A nanobody against a PITH domain protein from Agaricomycetes

The binder covers a surface made mostly of loops on a PITH domain-containing protein from Agaricomycetes fungi. Exposed backbone lies there among small hydrophobic and acidic side chains. Nothing here is measured: structures and outcomes alike come from computer prediction.

Target: MDEATPLDTPSESQAGYGDSTNLFQVVDRDKVNGLNLTVPEDAKELIKSWDMRENTEKYVDSGVDDQLIINVPFTQNVRLRSVLLKLGHGEWAPQRLRLYVNHPSGVGFDEADSLRTQLDIALLQGQSNVTEYPLRVAAFSNVFSISLFFSDAVGEEVTRMYYVGFKGDARQPTKDPNTHLDIAAEHSADAKVIDRLTEKNNTQVQIR

Starting nanobody: EVQLVESGGGLVQAGGSLRLSCVASGITLDGKLTAWYRQPPGNERDWVATILDDKTRAADSVKGRFTVSRDNAKNTLYLQMNSLEPEDTATYYCWDEDSRIWGQGTLVTVSS

The two are predicted to dock like this:
């Protein structure tokens, strides 16, 4: 499992540059939903503009245990290059994130263990600020929706999240009648690729 | 048609107990995340307690006093409320995550 290393680099110190690649405007915020949240309607509150990314007034907590899923649809196809996260602190911080792409009805807990996971990463602990986790380009090159399965809270009881964001490129489907951008199937026939992480991307080599 | 119907509310003195029921029809509650919420007069709806399979969790304000449970044979969600306080006065709603529906609510009034 590759560890995401959020370098407090100059690239994050320039507020204007974050906005140029941030996908906030193409998240279909009103259709964001979550599973196992104490306040089901608050899933969309994780989707904040870049200037509000460090605001902690609105957040989500998991309900019965330390697992929660956030389903994020986009208004158009996107190429995802990274996910941006602000986790709960201390005992409320999740340690594991699994990513699933292009499930239009979202991913449920019953399905999560059987569905192909595009990325399964360990979350960096102890960060005060929003942290960037790179994604492999091939597995995330044509995304209509992404499901984020947070689990394994440090305290083992409750996972808390403050912010979920994305960097990448917004894409428009071409006028191709036989589209290879099919997002419909709840199952992929492709074999799961589990083991390799590249130095630049933590992605699978998978398009369909 | 999918429905959740709450019952068991009423007037009770502080320190008393009530048991609320939520009967589901059109869906099966077994295996589903279901929860109780409450809306105090003039306030927003607050989470009370959630159950999934044999796991439960309750809000800090009711922890140790309220217990959520489910009888799958009767397709019914329960909320056992003990040591009631006037602050527990609210309309109590049942919620099913899979269908995303709310019940109509049952009023609980706790008099001092």
């Amino acid at each position: 499992m590759d560890e995401a290393t959020p370098l407090d680099t100059p690239s994050e110190s320039q507020a204007g540059y974050g906005d140029s690649t941030n996908l906030f405007q193409v998240v279909d915020r009103d259709k964001v939903n979550g599973l196992n949240l104490t306040v089901p309607e608050d899933a969309k509150e994780l989707i904040k503009s870049w200037d509000m990314r460090e605001n902690t007034e609105k957040y989500v907590d998991s309900g019965v245990d330390d697992q929660l899923i956030i389903n994020v649809p986009f208004t158009q196809n996107v190429r995802l290059r990274s996910v941006l996260l602000k986790l709960g602190h201390g005992e409320w911080a999740p340690q594991r994130l699994r990513l699933y792409v292009n499930h239009p009805s979202g991913v449920g807990f019953d399905e999560a263990d059987s569905l192909r996971t595009q990325l399964d990463i360990a979350l960096l602990q102890g960060q005060s600020n929003v942290t960037e986790y790179p994604l492999r380009v091939a597995a995330f090159s044509n995304v209509f929706s992404i499901s984020l399965f947070f689990s394994d809270a440090v305290g083992e009881e409750v996972t808390r999240m403050y912010y979920v964001g994305f960097k990448g490129d917004a894409r428009q489907p071409t006028k191709d009648p036989n589209t290879h951008l099919d997002i419909a199937a709840e199952h992929s026939a492709d074999a799961k690729v589990i083991d390799r992480l590249t130095e630049k991307n933590n992605t699978q080599v998978q398009i369909r | 048609e999918v429905q959740l119907v709450e019952s068991g509310g009423g007037l009770v003195q502080a320190g008393g107990s009530l048991r609320l029921s939520c009967v589901a029809s059109g869906i099966t509650l077994d295996g589903k995340l279901t929860a109780w919420y409450r809306q105090p007069p003039g306030n927003e709806r607050d989470w009370v307690a959630t159950i999934l399979d044999d796991k439960t969790r309750a809000a800090d304000s009711v922890k140790g006093r309220f217990t959520v449970s489910r009888d799958n044979a009767k397709n019914t969600l329960y909320l056992q409320m003990n040591s009631l306080e006037p602050e527990d006065t609210a309309t109590y709603y049942c919620w099913d995550e899979d269908s995303r529906i709310w019940g109509q609510g049952t009023l609980v009034t706790v008099s001092s």

Residues are numbered sequentially along each chain, not by an antibody scheme. At the start, the binder's CDR3 meets target N33 to N36, its framework meets T38 and P40, and its CDR2 meets S62 to D65. Every swap is made in the binder and compared with the working design, the best so far.

1. R57K changes a CDR2 arginine that hydrogen-bonds to the backbone of target S62 and G63 and rests against G63 and V158. When the swap is modeled, the complex is destabilized, and the starting design stays. The variant has no reliable placement. Lysine keeps the charge but probably cannot replace arginine's broad array of hydrogen-bond donors.

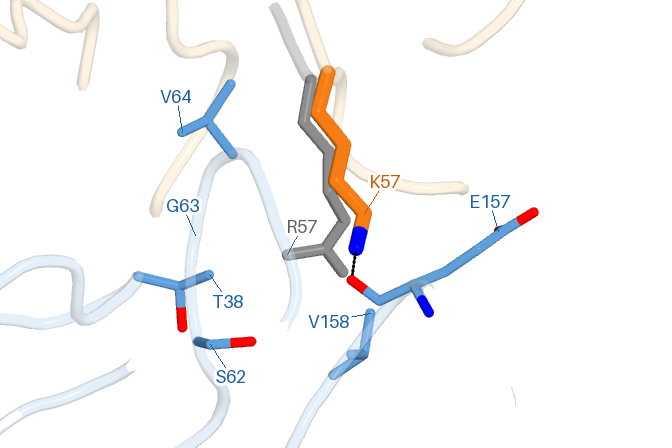
R57K near target S62, G63 and V158, with the old side chain gray, the new one orange and target residues blue. In every panel, a dashed line is a polar contact in that particular model; the text goes by what most predictions agree on, which may be fewer bonds.

2. L52Y replaces a CDR2 leucine lying against target V64. With this swap, predicted binding goes up sharply, and the variant becomes the working design. Tyrosine keeps V64 and also reaches F109, although binder R57 loses touch with V158. The ring likely helps by spanning both hydrophobic side chains.

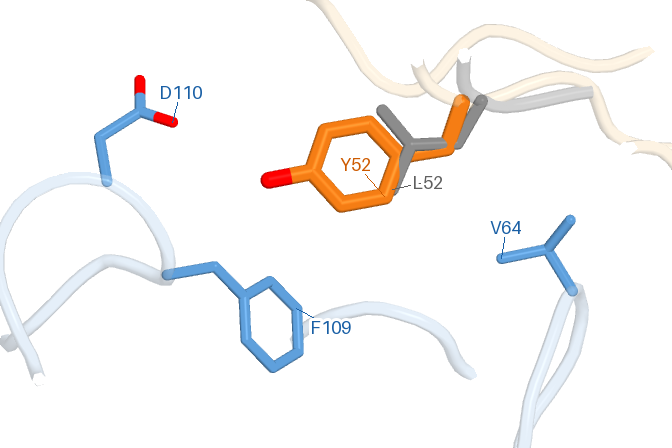
L52Y beside target V64, F109 and D110.

3. D98W puts tryptophan in place of a CDR3 aspartate that has no lasting target contact. The variant is predicted to bind much worse and is dropped. The model cannot settle on a binding arrangement, so no contacts explain the loss.

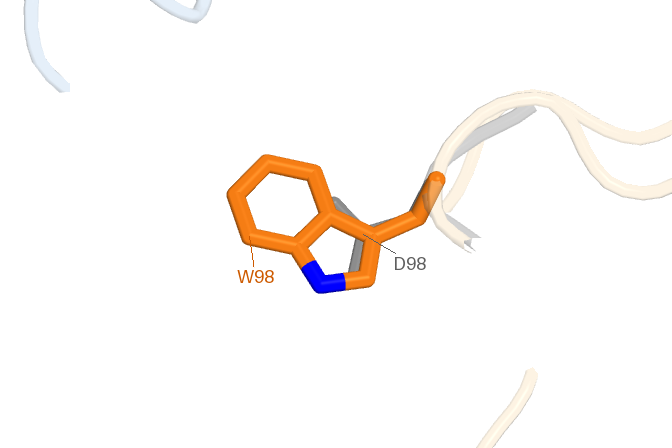
D98W, with no target residue near enough to draw.

4. E97K reverses the charge of a CDR3 glutamate that touches target L35 and hydrogen-bonds to the N36 backbone. Against the working design, predicted binding is far weaker, and glutamate stays. No dependable complex emerges. A carboxylate can accept a hydrogen bond from a backbone NH, which lysine cannot, and this may be the missing interaction.

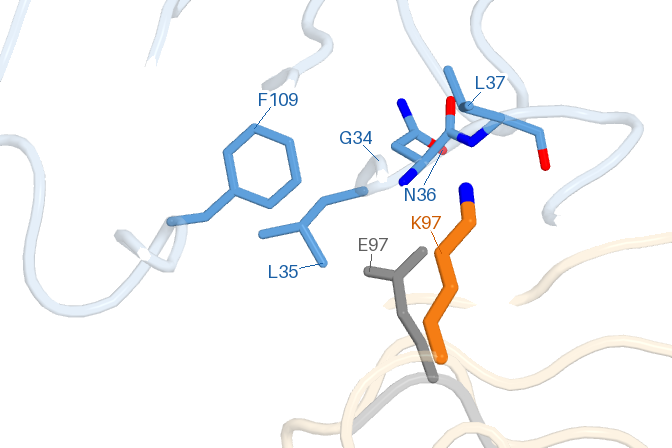
E97K laid onto the earlier pose, near target L35 and N36.

5. E97D shortens the same glutamate, at target L35 and N36, by one carbon. In the model the complex is strongly destabilized, and the swap is set aside. Aspartate makes the same contacts, so they leave the decline unexplained.

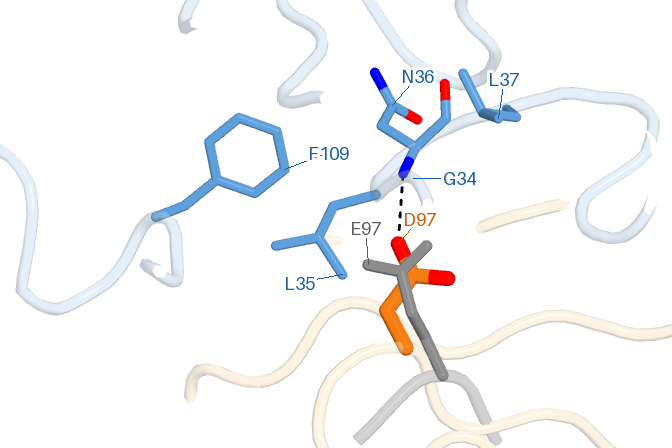
E97D near target G34, L35 and N36.

6. Y52D exchanges the tyrosine spanning target V64 and F109 for a small acid. Expected binding falls steeply, so tyrosine stays. Aspartate touches only V64. It probably gives up hydrophobic cover while bringing negative charge toward target D110.

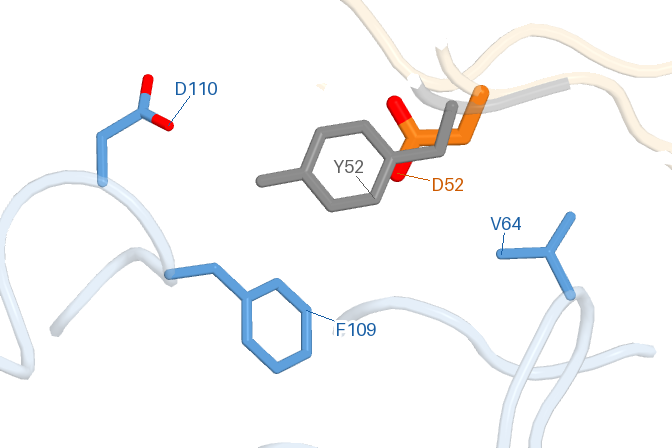
Y52D beside target V64, F109 and D110.

7. D53G and E97D come together, removing a CDR2 side chain with no steady target contact and shortening the acid at target L35 and N36. The variant is predicted to bind better and becomes the working design. G53 makes no lasting contact, and D97 keeps the glutamate's partners. Binder W102 now touches target P40, while binder R100 loses its hydrogen bond to N33. Since E97D alone fares badly, glycine may let the binder settle in a way that suits the shorter acid, but D53G is never tested alone.

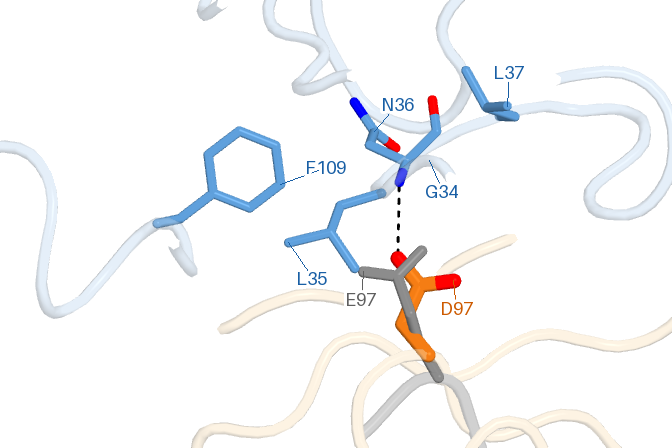
The E97D swap of this pair, near target L35 and N36.

8. D97S trades the aspartate at target L35 and the N36 backbone for a neutral hydroxyl. Predicted binding is far weaker than in the working design, which is kept. The variant finds no convincing placement. Serine is likely too short, or too weak an acceptor, to stand in for the carboxylate.

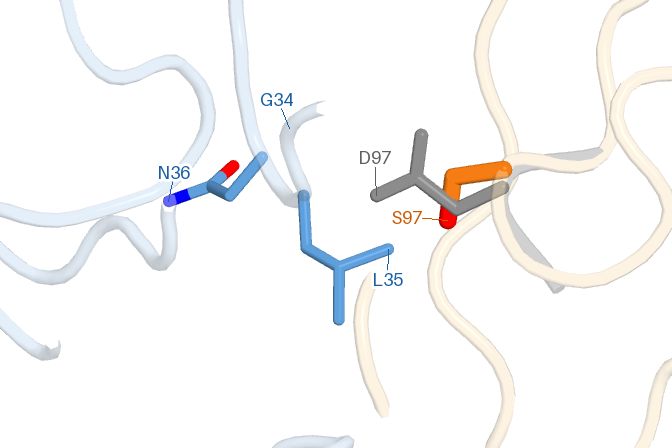
D97S laid onto the earlier pose, near target G34, L35 and N36.

9. Y52R replaces a tyrosine that, in the current working design, touches target V64 and hydrogen-bonds to D110. The modeled complex is destabilized, and tyrosine stays. Arginine reaches F109 but leaves V64 and forms no salt bridge with D110. Elsewhere, binder R57 settles against G63, K55 lies less snugly on D65, and D98 comes close to the like charge of target D110. Length alone appears to be an incomplete substitute for the ring.

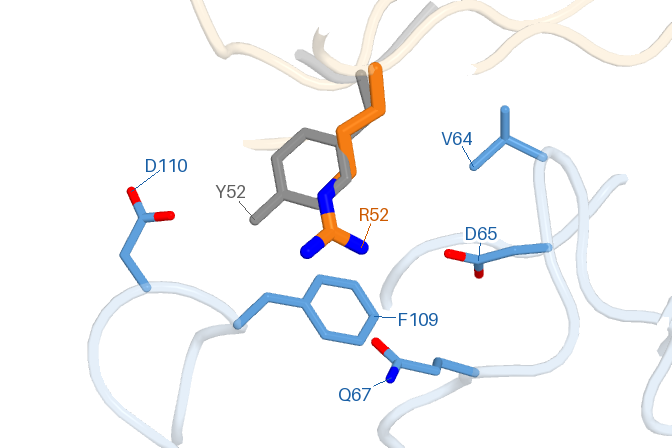
Y52R among target V64, D65, F109 and D110.

10. K55M removes the charge from a CDR2 lysine that rests on target D65 and forms a salt bridge with it. Computed binding drops heavily, and the swap is discarded. The binder's position becomes uncertain. Methionine is similar in length, which suggests that the charge is what counts.

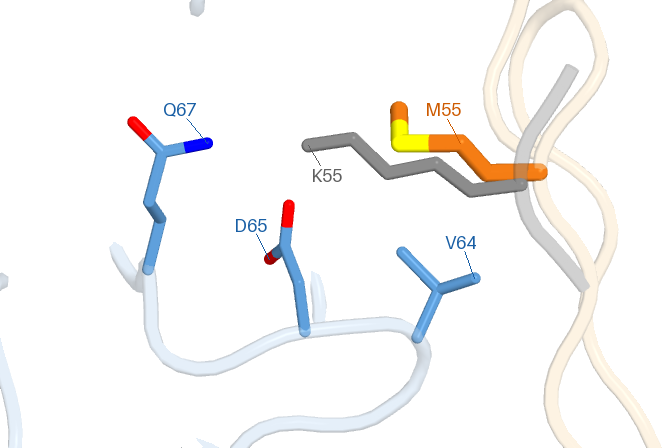
K55M laid onto the earlier pose, near target V64, D65 and Q67.

11. L33D and D97Y change a CDR1 leucine touching target N36 and the CDR3 aspartate at L35 and N36. The variant is expected to bind far worse and is not kept. It yields no reliable complex. Losing the acid at 97 could be enough, but the two effects cannot be separated.

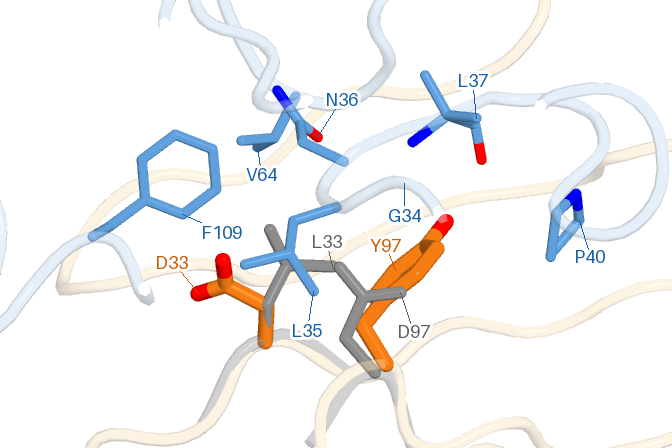
L33D and D97Y laid onto the earlier pose, near target L35, N36 and L37.

12. D97A and R100Y replace that same aspartate and a CDR3 arginine that leans on target N33 and hydrogen-bonds to the G34 backbone. The pair is predicted to be much weaker than the working design, which stands. No clear binding arrangement forms. Both swaps remove a charged partner for the target's backbone, and either could be responsible.

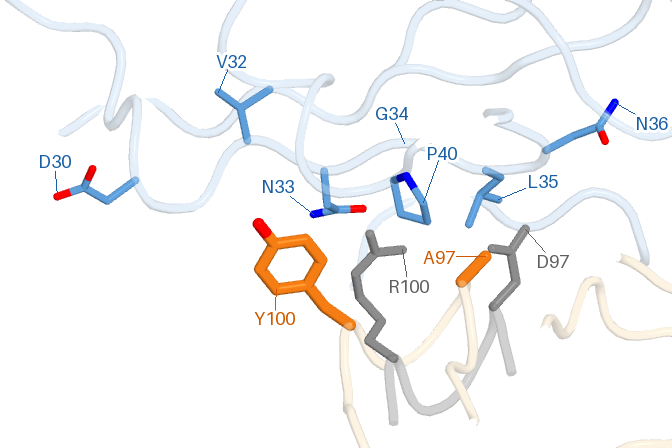
D97A and R100Y near target N33, G34, L35 and N36.

13. Y52L restores the original leucine where tyrosine meets target V64 and D110. When this is modeled, the complex loses a great deal of stability, so tyrosine remains. Leucine holds only V64. It seems too short to reach further across the patch and has no hydroxyl to offer D110.

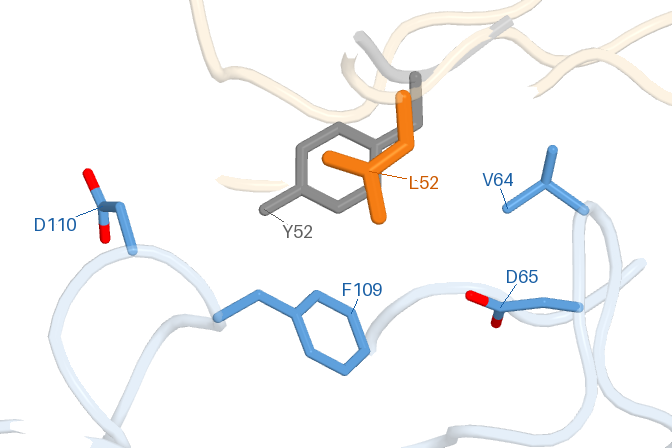
Y52L beside target V64, F109 and D110.

14. R100L changes only the arginine at target N33 and the G34 backbone. Predicted binding goes far down, and arginine is retained. The model gives no trustworthy placement. Leucine's side chain cannot donate hydrogen bonds, which this stretch of backbone probably calls for.

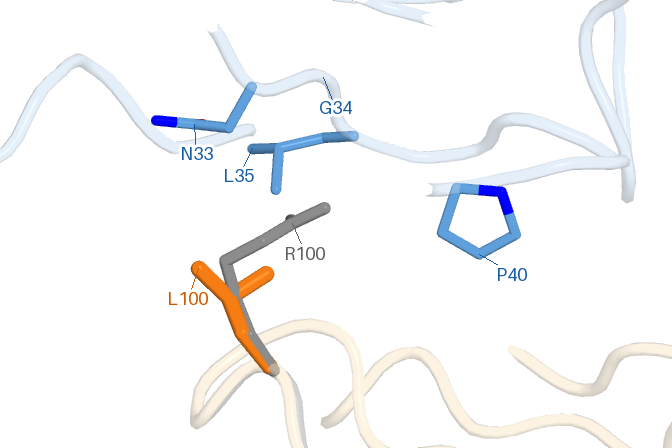
R100L laid onto the earlier pose, near target N33, G34 and P40.

15. R57S cuts back the arginine that now touches target V64 and hydrogen-bonds to the backbone of G63 and E157. The variant is predicted to bind much worse and is dropped. It has no well-defined position on the target. Taken with the lysine result, this suggests a need for both arginine's reach and its guanidinium group.

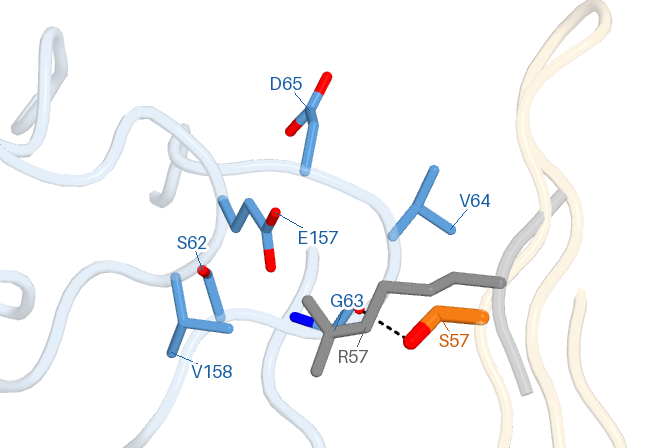
R57S near target G63, V64 and E157.

16. G31Y adds a large ring at a CDR1 glycine with no steady target contact. Compared with the working design, computed binding is far weaker, so glycine stays. Y31 gains no lasting contact. Binder Y52 loses its hydrogen bond to D110, while R57 comes against G63. The ring may disturb the neighboring loop while adding nothing itself.

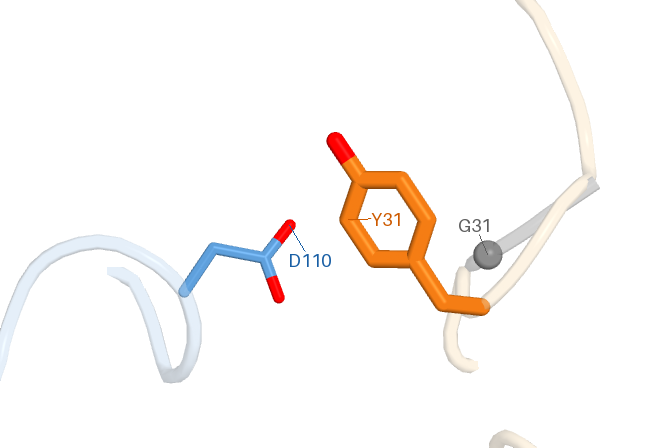
G31Y with target D110.

17. D98W is tried again, now alongside G53 and D97, at an aspartate that still has no steady target contact. The modeled complex is stabilized, and the variant becomes the working design. Tryptophan nestles against target L35, V107, G108 and H187, and its backbone hydrogen-bonds to H187. The indole likely helps by covering a largely nonpolar patch. The same swap fared badly in variant 3, so its benefit appears to depend on D53G, E97D or both.

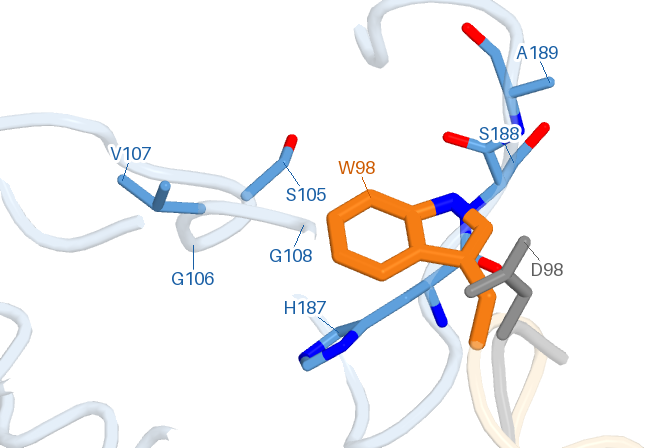
D98W near target V107, G108 and H187.

18. Y52S shrinks the tyrosine, which now lies on target V64 and F109. Expected binding falls sharply, and the working design is kept. Serine touches only V64. Binder K55 also loosens against D65, and R100 loses its hydrogen bond to the G34 backbone. A hydroxyl without the ring apparently cannot span this patch.

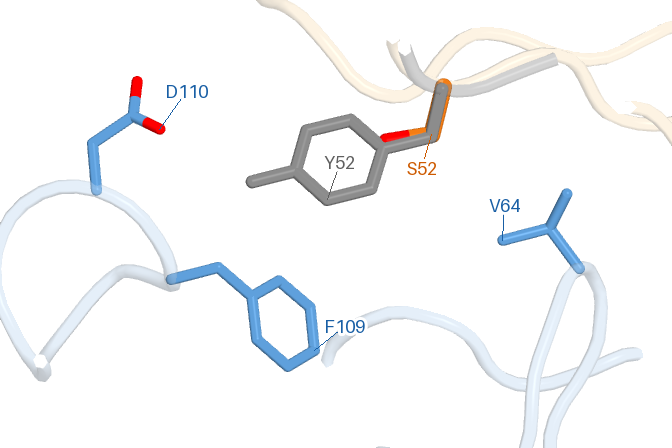
Y52S beside target V64, F109 and D110.

The best design is variant 17, which carries L52Y, D53G, E97D and D98W. It is predicted to bind far better than the start, with a confidently modeled interface.

Final nanobody: EVQLVESGGGLVQAGGSLRLSCVASGITLDGKLTAWYRQPPGNERDWVATIYGDKTRAADSVKGRFTVSRDNAKNTLYLQMNSLEPEDTATYYCWDDWSRIWGQGTLVTVSS

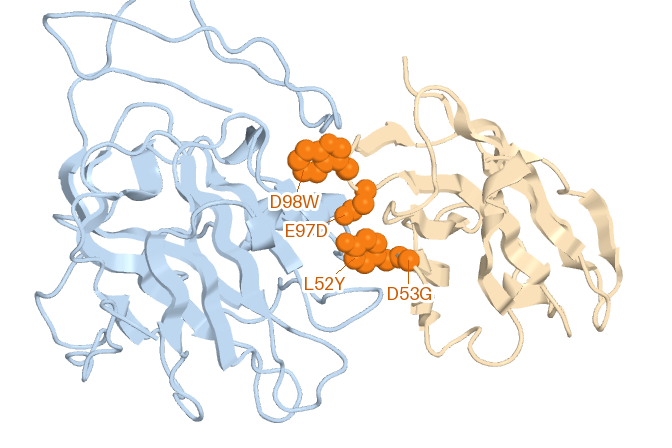
The final complex, with the target pale blue, the binder pale orange and side chains changed from the start as orange spheres.

The predictions favor a binder that combines aromatic cover with well-placed polar groups. In CDR2, they favor tyrosine at 52 over target V64 and F109, a positive charge at 55 against D65, and arginine at 57 for the backbone around G63. In CDR3, they favor an acid at 97 for the N36 backbone and arginine at 100 for the G34 backbone. Tryptophan at 98 suits the patch of target L35, V107, G108 and H187, but is favored only in the design that also has G53 and D97.

Binder L33, Y37, R45, W47, T50 and W95 complete the modeled interface, including a salt bridge from R45 to target E41, though none is tested individually. The predictions argue against small or charged residues at 52, loss of the charge at 55 or 97, replacement of arginine at 57 or 100, and a bulky ring at 31. They also show that a swap disfavored in one design can be worth trying again once other positions change.